Engineer: Gripping a small, cysteine-rich protein means covering its nonpolar groups without leaving buried polar ones short of partners. Our target is a Kazal-like domain-containing protein from Bacteroidota, possibly just one domain of it, and our binder is a nanobody.

Target: MHRTTLRLFLFLFVAMLCQASQCRKVQQPDDCLNPNPTKTDCPDFYAPVCGCDGKTYTNDCQARNAGVKSWTPGKCED

Starting nanobody: QVQLVESGGGLVQAGGSLRLSCAASGYTSSIKYMGWFRQAPGKEREGVAAMYSDDDYTLYADSVKGRFTISRDKGKNTVYLQMDSLKPEDTATYYCAAKLYSTSSSKFGQWGQGTQVTVSS

Backbone model:
Amino acid sequence: MHRTTLRLFLFLFVAMLCQASQCRKVQQPDDCLNPNPTKTDCPDFYAPVCGCDGKTYTNDCQARNAGVKSWTPGKCED
Amino acid sequence: QVQLVESGGGLVQAGGSLRLSCAASGYTSSIKYMGWFRQAPGKEREGVAAMYSDDDYTLYADSVKGRFTISRDKGKNTVYLQMDSLKPEDTATYYCAAKLYSTSSSKFGQWGQGTQVTVSS
């Protein structure tokens, strides 16, 4: 019985010792998205970017309007 | 109500530079953003660069990033396109365009006559 109790305790400790900063899954959309983005008219202009949310935007103005905090040039890869 | 006039086009060798100017006149306080488009014969018009009148936000096509720079002269309602490291594929008619605050469409509704840029090998 002590071995079973010790194993359960170690399992819980390992789960709790999974550091909040390192064992977390890929960050949720909230870390990528500003809930109150600055909204503006975006030029009707094709210069695609891939947002941190995994979506392709027609340009970085559109990504910013959607609240996306970061992006890379070009369309998202499939 | 707003007039746009381009200048500065011409013939240049590959690797060279040109600076385009777009002077806006008329009711220029109504301009929300201005940009540059280009069209080569037989191709669709494409966006090159855009810039807002009221802040420093700029937008570039991927094909020109790092080579072209849009800027403005706030005192004269003039927008510039500095084109460096020019390539033959940059050959096109370049158009200045503006979007006014008064329209609900995101489309550029005001256009200049165009200026020819030719980049030789």
């Amino acid at each position: 019985m002590h071995r079973t109790t010790l194993r359960l305790f170690l399992f819980l400790f390992v789960a709790m010792l999974c550091q909040a900063s390192q064992c977390r899954k890929v960050q949720q959309p909230d870390d990528c998205l500003n809930p109150n983005p600055t909204k503006t008219d975006c030029p009707d202009f094709y210069a695609p970017v891939c947002g941190c949310d995994g979506k392709t935007y027609t340009n970085d103005c559109q990504a910013r309007n959607a609240g996306v905090k970061s992006w890379t040039p070009g369309k998202c890869e499939d | 109500q707003v007039q746009l006039v381009e200048s500065g086009g011409g013939l240049v060798q590959a690797g060279g530079s040109l600076r385009l100017s777009c002077a806006a006149s008329g009711y220029t306080s109504s301009i929300k953003y201005m940009g540059w488009f280009r069209q080569a014969p037989g191709k669709e018009r494409e966006g090159v660069a855009a810039m807002y009148s009221d802040d420093d936000y700029t937008l570039y096509a991927d094909s020109v990033k790092g080579r072209f720079t849009i800027s403005r002269d706030k005192g004269k309602n003039t927008v510039y396109l500095q084109m460096d490291s020019l390539k033959p594929e940059d050959t096109a008619t370049y158009y200045c365009a503006a979007k006014l605050y008064s329209t609900s469409s995101s489309k550029f509704g005001q256009w200049g006559q165009g200026t020819q840029v030719t980049v030789s090998s």

Analyst: All structures and outcomes here are computed predictions, untested by experiment. Numbering runs sequentially along each chain rather than by an antibody scheme. Substitutions are always in the binder, and each mutant is compared with the working design, the best so far. Initially that is the starting nanobody, which has no reliable placement on the target.

Engineer: If Y57S+L59F goes into the binder, is the complex more or less stable?

Analyst: Less stable, by prediction. In CDR2, position 57 loses an aromatic ring and 59 gains one. Neither version docks convincingly, so contacts cannot explain the drop.

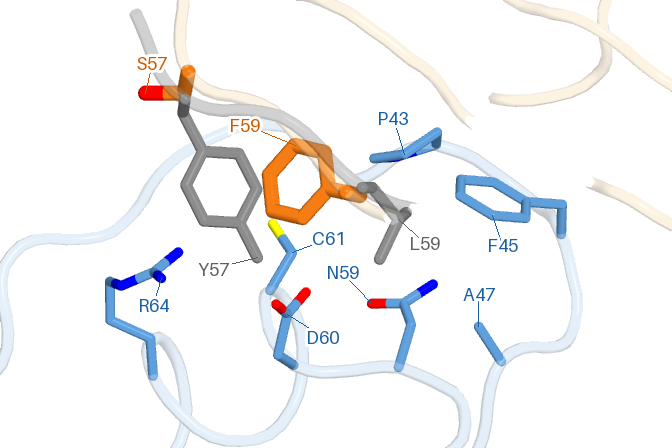
L59F and Y57S near target P43, F45, N59 and R64, with old side chains gray, new ones orange and target residues blue. Each close-up shows one of several predicted models, with close polar atoms joined by dashes; only those that persist from model to model count as bonds in the text.

Engineer: What is your best estimate for Y33N+K99F: does it strengthen, weaken or preserve binding?

Analyst: It weakens binding, by this estimate. A CDR1 ring becomes a small amide, and a CDR3 positive charge becomes a nonpolar ring. The binder's placement stays uncertain.

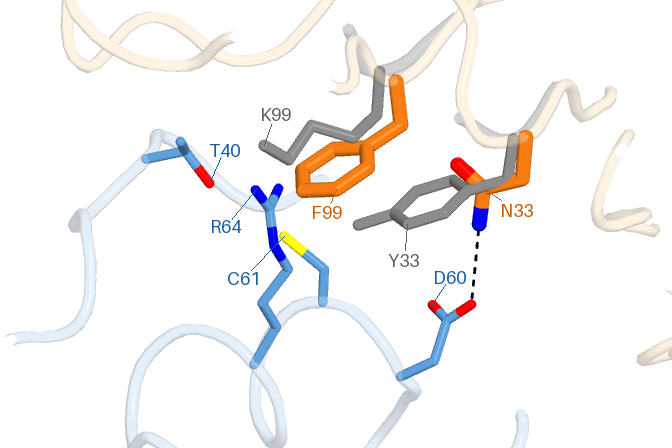
Y33N and K99F with target T40, D60, C61 and R64, the old binder overlaid on the new pose.

Engineer: Can I order Y33I+L59V without worrying about losing binding?

Analyst: No, predicted binding drops. Both positions get smaller, beta-branched side chains, and no dependable interface emerges to show why that fares worse.

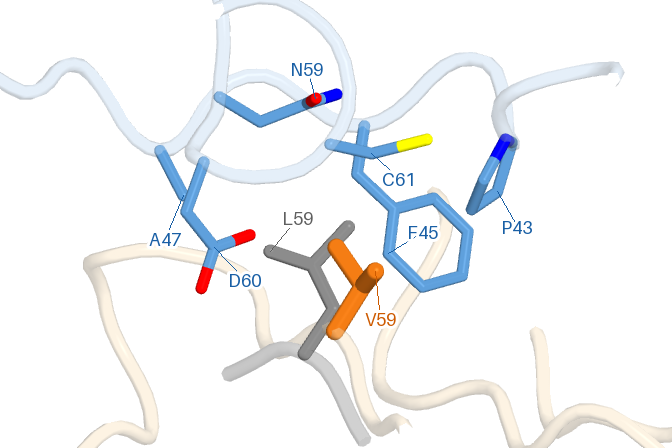
L59V beside target P43, F45 and N59.

Engineer: Any binding benefit from K32P+Y52V+Y57D+L59I?

Analyst: None, it is a predicted liability. Proline restricts the CDR1 backbone, while CDR2 loses two rings and gains an acid. The pose remains unresolved, and the starting sequence stays the working design.

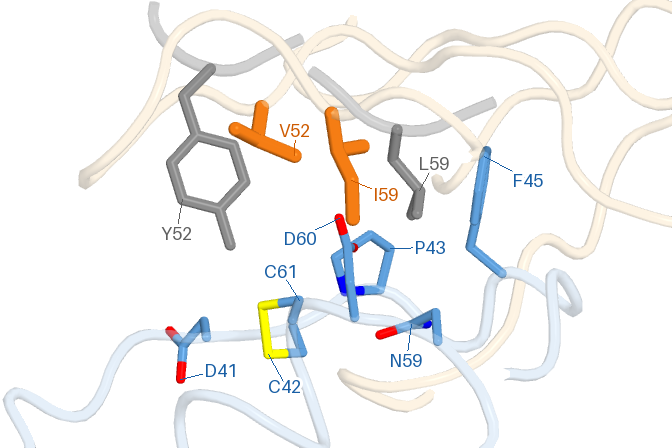
L59I and Y52V with target D41, P43, F45 and N59.

Engineer: Before I put Y33W+S106G on the order sheet, does it hurt binding?

Analyst: No, it is predicted to help greatly, and this becomes the working design. A well-defined pose appears. In CDR1, W33 hydrogen-bonds to the backbone of target D41 and rests against target P43. In CDR3, G106 makes a backbone-to-backbone hydrogen bond with target D44. Tryptophan offers both an NH donor and a broad face for proline, while glycine may let the loop approach closely. The two arrive together, so neither gets sole credit.

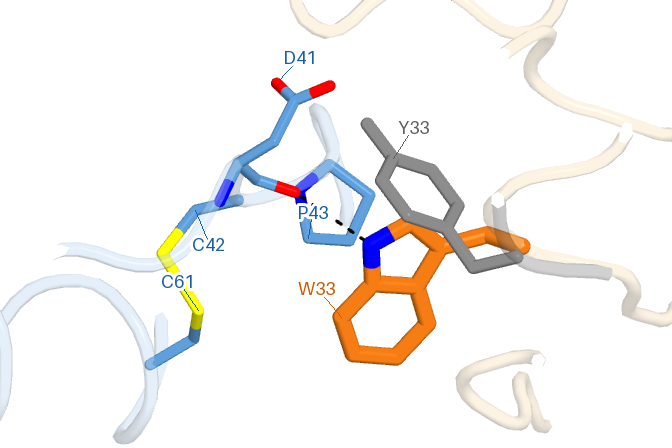
Y33W beside target D41, C42 and P43.

Engineer: With S29D+T103A, would the complex be more or less stable?

Analyst: More stable, as modelled, and both carry forward. Neither position, in CDR1 and CDR3 respectively, holds a consistent target contact before or after. Elsewhere, binder Y101 now lies against target D41, and the backbone of binder S102 hydrogen-bonds to that aspartate. The benefit may therefore be indirect, through loop shape.

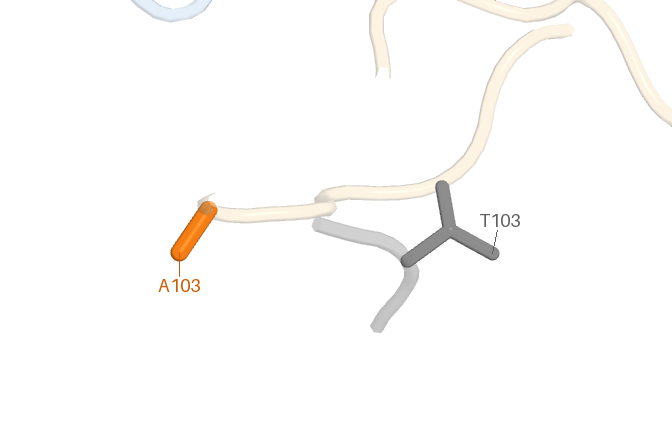
T103A, with the old binder overlaid on the new pose and no target residue near enough to draw.

Engineer: Would you estimate that L59E+G106P strengthens, weakens or preserves binding?

Analyst: It weakens binding sharply, by this estimate, and the defined pose is lost. Binder L59 sits against target P43, F45 and N59, a largely nonpolar patch that probably suits glutamate poorly. Proline at 106 has no backbone NH and restricts the chain, which could disrupt the bond to target D44.

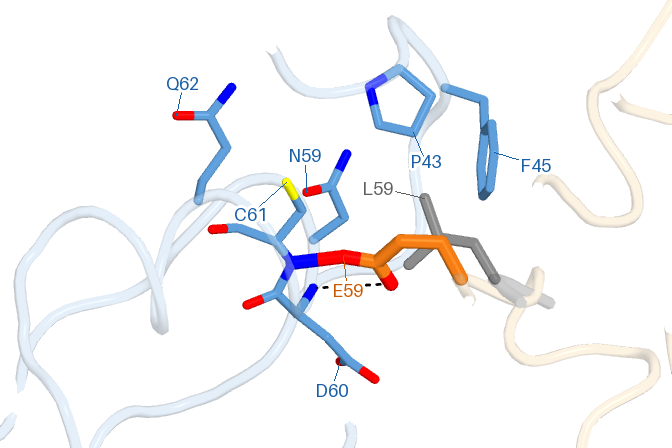
L59E near target P43, F45 and N59.

Engineer: Is W33Y+G106N safe to order without losing binding?

Analyst: No, expected binding falls steeply, with no reliable docking. Tyrosine is aromatic but may not reproduce how tryptophan reaches the target D41 backbone while covering target P43. Asparagine also adds a side chain where the binder meets target D44, so the blame cannot be divided.

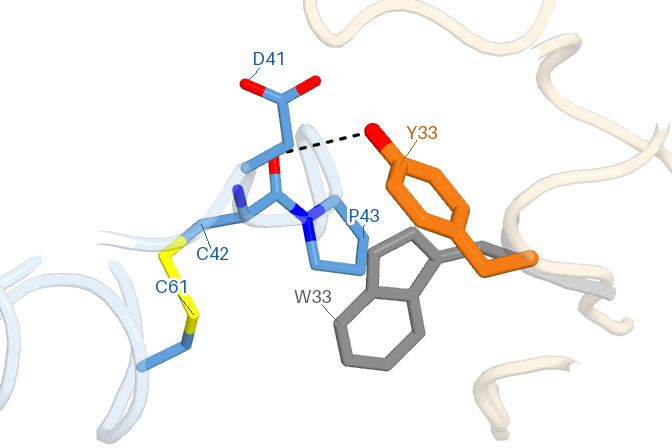
W33Y beside target D41, C42 and P43.

Engineer: Does Y52I+Y57G+S102G+F108Y bring any binding benefit?

Analyst: None, it is a large predicted liability, and the placement becomes uncertain. In the working design, Y52 touches target T40, S102 bonds to target D41, and F108 covers target P43. Binder Y57 hydrogen-bonds to target D60 and the C61 backbone while leaning on target C61 and R64. Altering so many supports together plausibly undoes the interface.

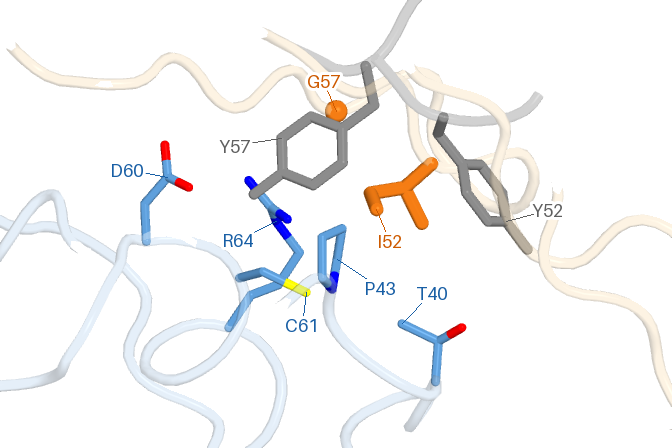
Y57G and Y52I with target T40, D60, C61 and R64.

Engineer: Before S102A+G106D goes on the order sheet, does it hurt binding?

Analyst: Yes, modelled binding suffers. Binder D106 keeps the backbone bond with target D44 and now presses against it, bringing two acids together. Binder A102 loses the hydrogen bond to target D41, and binder Y101 loses its packing there. Charge repulsion or the looser hold on D41 could be responsible.

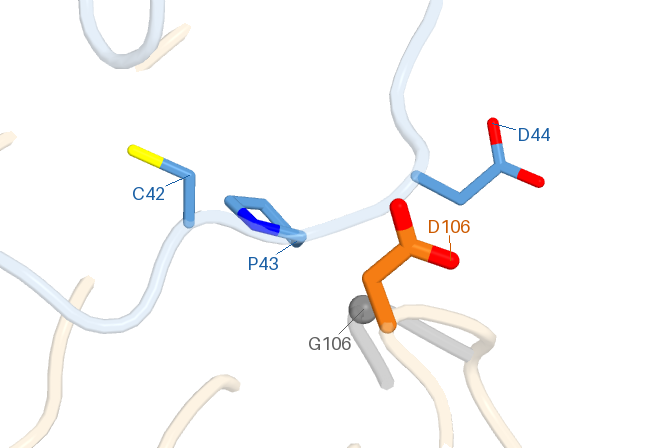
G106D beside target C42, P43 and D44.

Engineer: Would S102K+G106N+K107E+F108R make the complex more or less stable?

Analyst: Far less stable, by prediction, with no trustworthy pose. This rewrites the CDR3 stretch facing target D41, P43 and D44. Binder K107 only grazes D44, but reversing its charge may be unwelcome near an acid, and R108 replaces a ring on target P43 with a charged group.

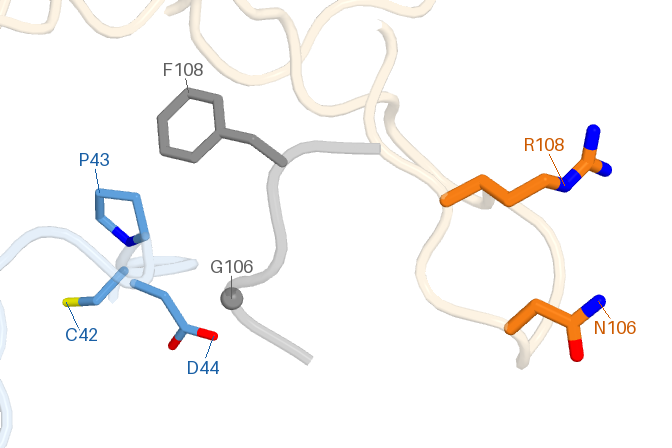
G106N and F108R with target C42, P43 and D44, the mutant overlaid on the earlier design's pose.

Engineer: What is your estimate for Y52D+L100F+Y101R+S102G: stronger, weaker or unchanged binding?

Analyst: Stronger, by this estimate, and all four enter the working design. Binder G102 keeps the backbone bond to target D41, so that bond needs no serine side chain. Binder D52 and R101 only brush target T40 and D41 respectively, where the tyrosines packed, and position 100 stays marginal.

Elsewhere, binder K32, L59 and K99 gain packing on target D41, D60 and C42 respectively, while binder Y57 lets go of target C61. The gain may reflect this resettling, but no single substitution can claim it.

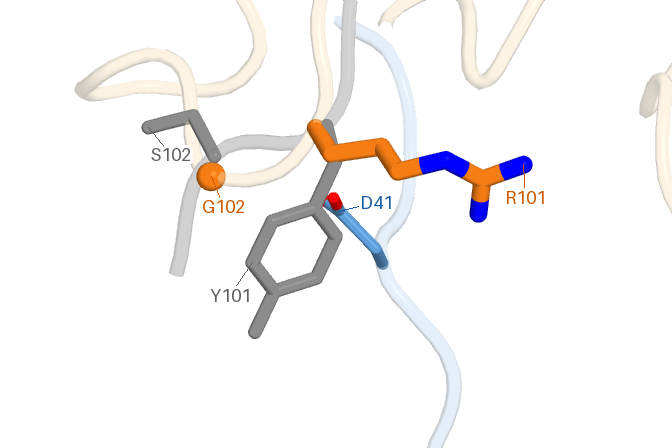
S102G and Y101R beside target D41.

Engineer: Can I order A50F+L59I and expect to keep binding?

Analyst: No, predicted binding drops a long way. Binder position 50 still meets target F45, and I59 keeps target P43, F45 and D60 but loses target N59. Binder D55 even gains a salt bridge with target R64, and binder A61 reaches target F45. These contacts do not explain so large a loss, though crowding around F45 is possible.

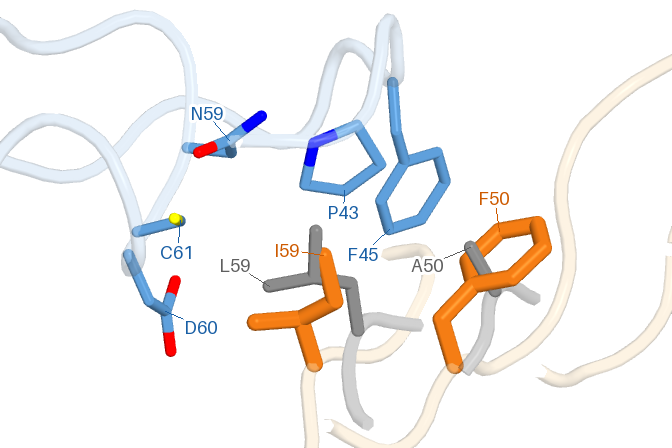
L59I and A50F with target P43, F45, N59 and D60.

Engineer: Any gain in binding from R101M+F108M?

Analyst: None, it is a computed liability. Position 101 remains at the fringe of target D41, but M108 only skims target P43, where phenylalanine packed. Binder K99 also loses its salt bridge with target D41, and a new one between binder D55 and target R64 apparently does not compensate. A flat ring may fit the proline better than a flexible chain.

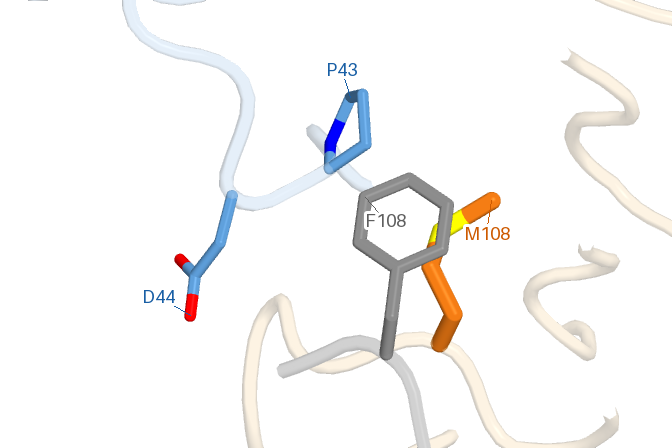
F108M beside target P43 and D44.

Engineer: Before I order K32R+S105F+G106N+K107E, tell me: does it hurt binding?

Analyst: Yes, binding is predicted to suffer. Binder R32 stays against target D41 and adds a hydrogen bond to target T40, and binder Y57 gains one to target R64. Binder N106 retains the backbone bond with target D44. However, F105 loses serine's light touch on D44, E107 puts an acid near it, and binder L59 leaves target D60. Those costs may outweigh the added hydrogen bonds.

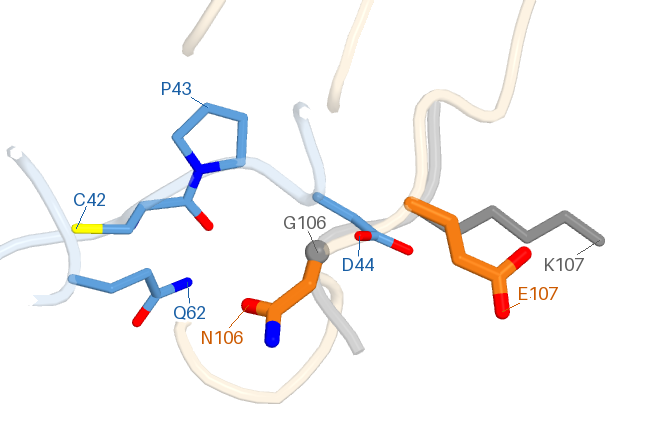
G106N and K107E with target P43, D44 and Q62.

Engineer: If Y57R goes in alone, is the complex more or less stable?

Analyst: More stable, as computed, so it joins the working design. The credit belongs to this CDR2 substitution, yet the contacts do not explain it. Arginine gives up tyrosine's hydrogen bond to target D60 and still lies against target R64, now with like charges close together. Binder L59 also loses its contact with target D60.

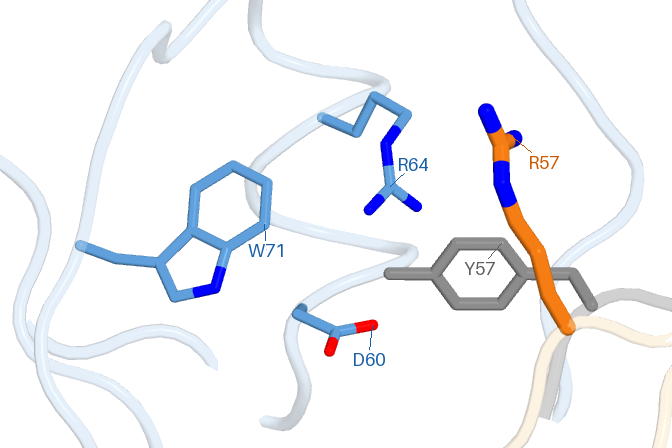
Y57R near target D60, R64 and W71.

Engineer: By your estimate, does R101P+F108G strengthen, weaken or preserve binding?

Analyst: It greatly weakens predicted binding, and the binder no longer settles into a clear pose. Glycine removes the ring that covers target P43. Binder R101 hardly contacts target D41, but proline there could distort the neighboring G102 backbone, which bonds to that residue.

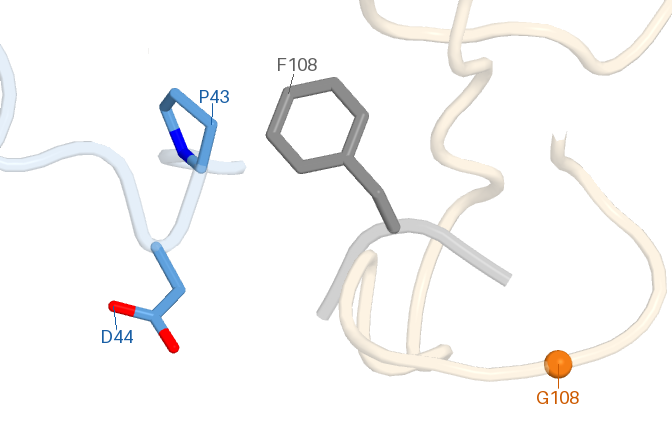
F108G with target P43 and D44, the mutant overlaid on the earlier design's pose.

Engineer: Can I order D52T+L59Y+S105N+G106R without risking binding?

Analyst: No, binding is expected to fall heavily, and the docking becomes unreliable. Binder D52 and S105 make only glancing contacts, with target T40 and D44. The likelier causes are a bulky tyrosine where L59 fits against target P43, F45 and N59, and a long arginine where G106 approaches target D44, though neither is tested alone.

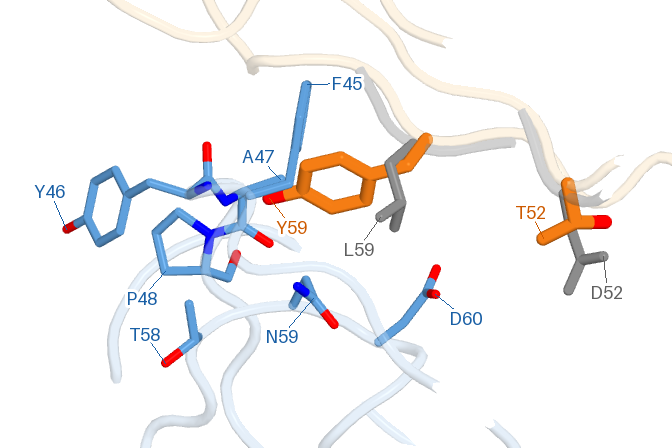
L59Y and D52T with target F45, Y46, N59 and D60, the mutant overlaid on the earlier design's pose.

Engineer: Which design comes out best overall?

Analyst: The one carrying S29D+Y33W+Y52D+Y57R+L100F+Y101R+S102G+T103A+S106G. Its predicted binding is far better than the starting nanobody's, and its interface is modelled with confidence.

Final nanobody: QVQLVESGGGLVQAGGSLRLSCAASGYTDSIKWMGWFRQAPGKEREGVAAMDSDDDRTLYADSVKGRFTISRDKGKNTVYLQMDSLKPEDTATYYCAAKFRGASSGKFGQWGQGTQVTVSS

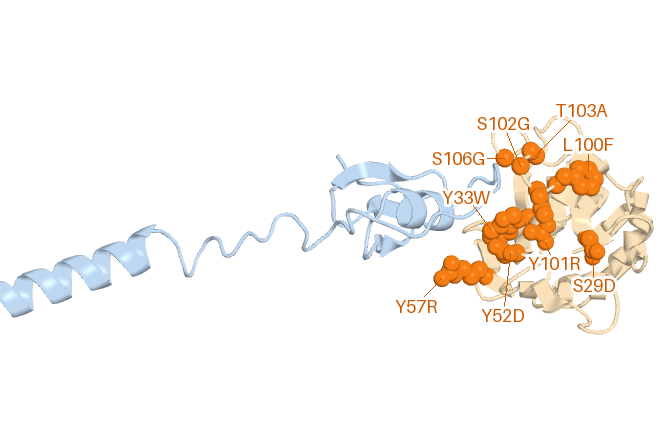
The whole final complex, with the target pale blue, the binder pale orange and side chains that differ from the start as orange spheres.

Engineer: What does this target want from a binder?

Analyst: The predictions favor a grip on the target loop from D41 to F45. Target P43 is surrounded by binder W33, L59, K99 and F108, while target F45 meets binder A50, L59 and framework F37. That suggests tryptophan at 33, a small side chain at 50, leucine at 59 and a nonpolar ring at 108.

On the polar side, target D41 takes a salt bridge from binder K99, packing from K32, and hydrogen bonds with W33 and the G102 backbone. Target D44 pairs with the backbone at binder 106, where glycine appears best suited. At binder 57, arginine is favored over tyrosine for unclear reasons.

The predictions argue against acids near target D44, extra bulk around target F45, proline at binder 101 or 106, and replacing binder L59 or F108. Those warnings all come from combined substitutions, so each remains an inference.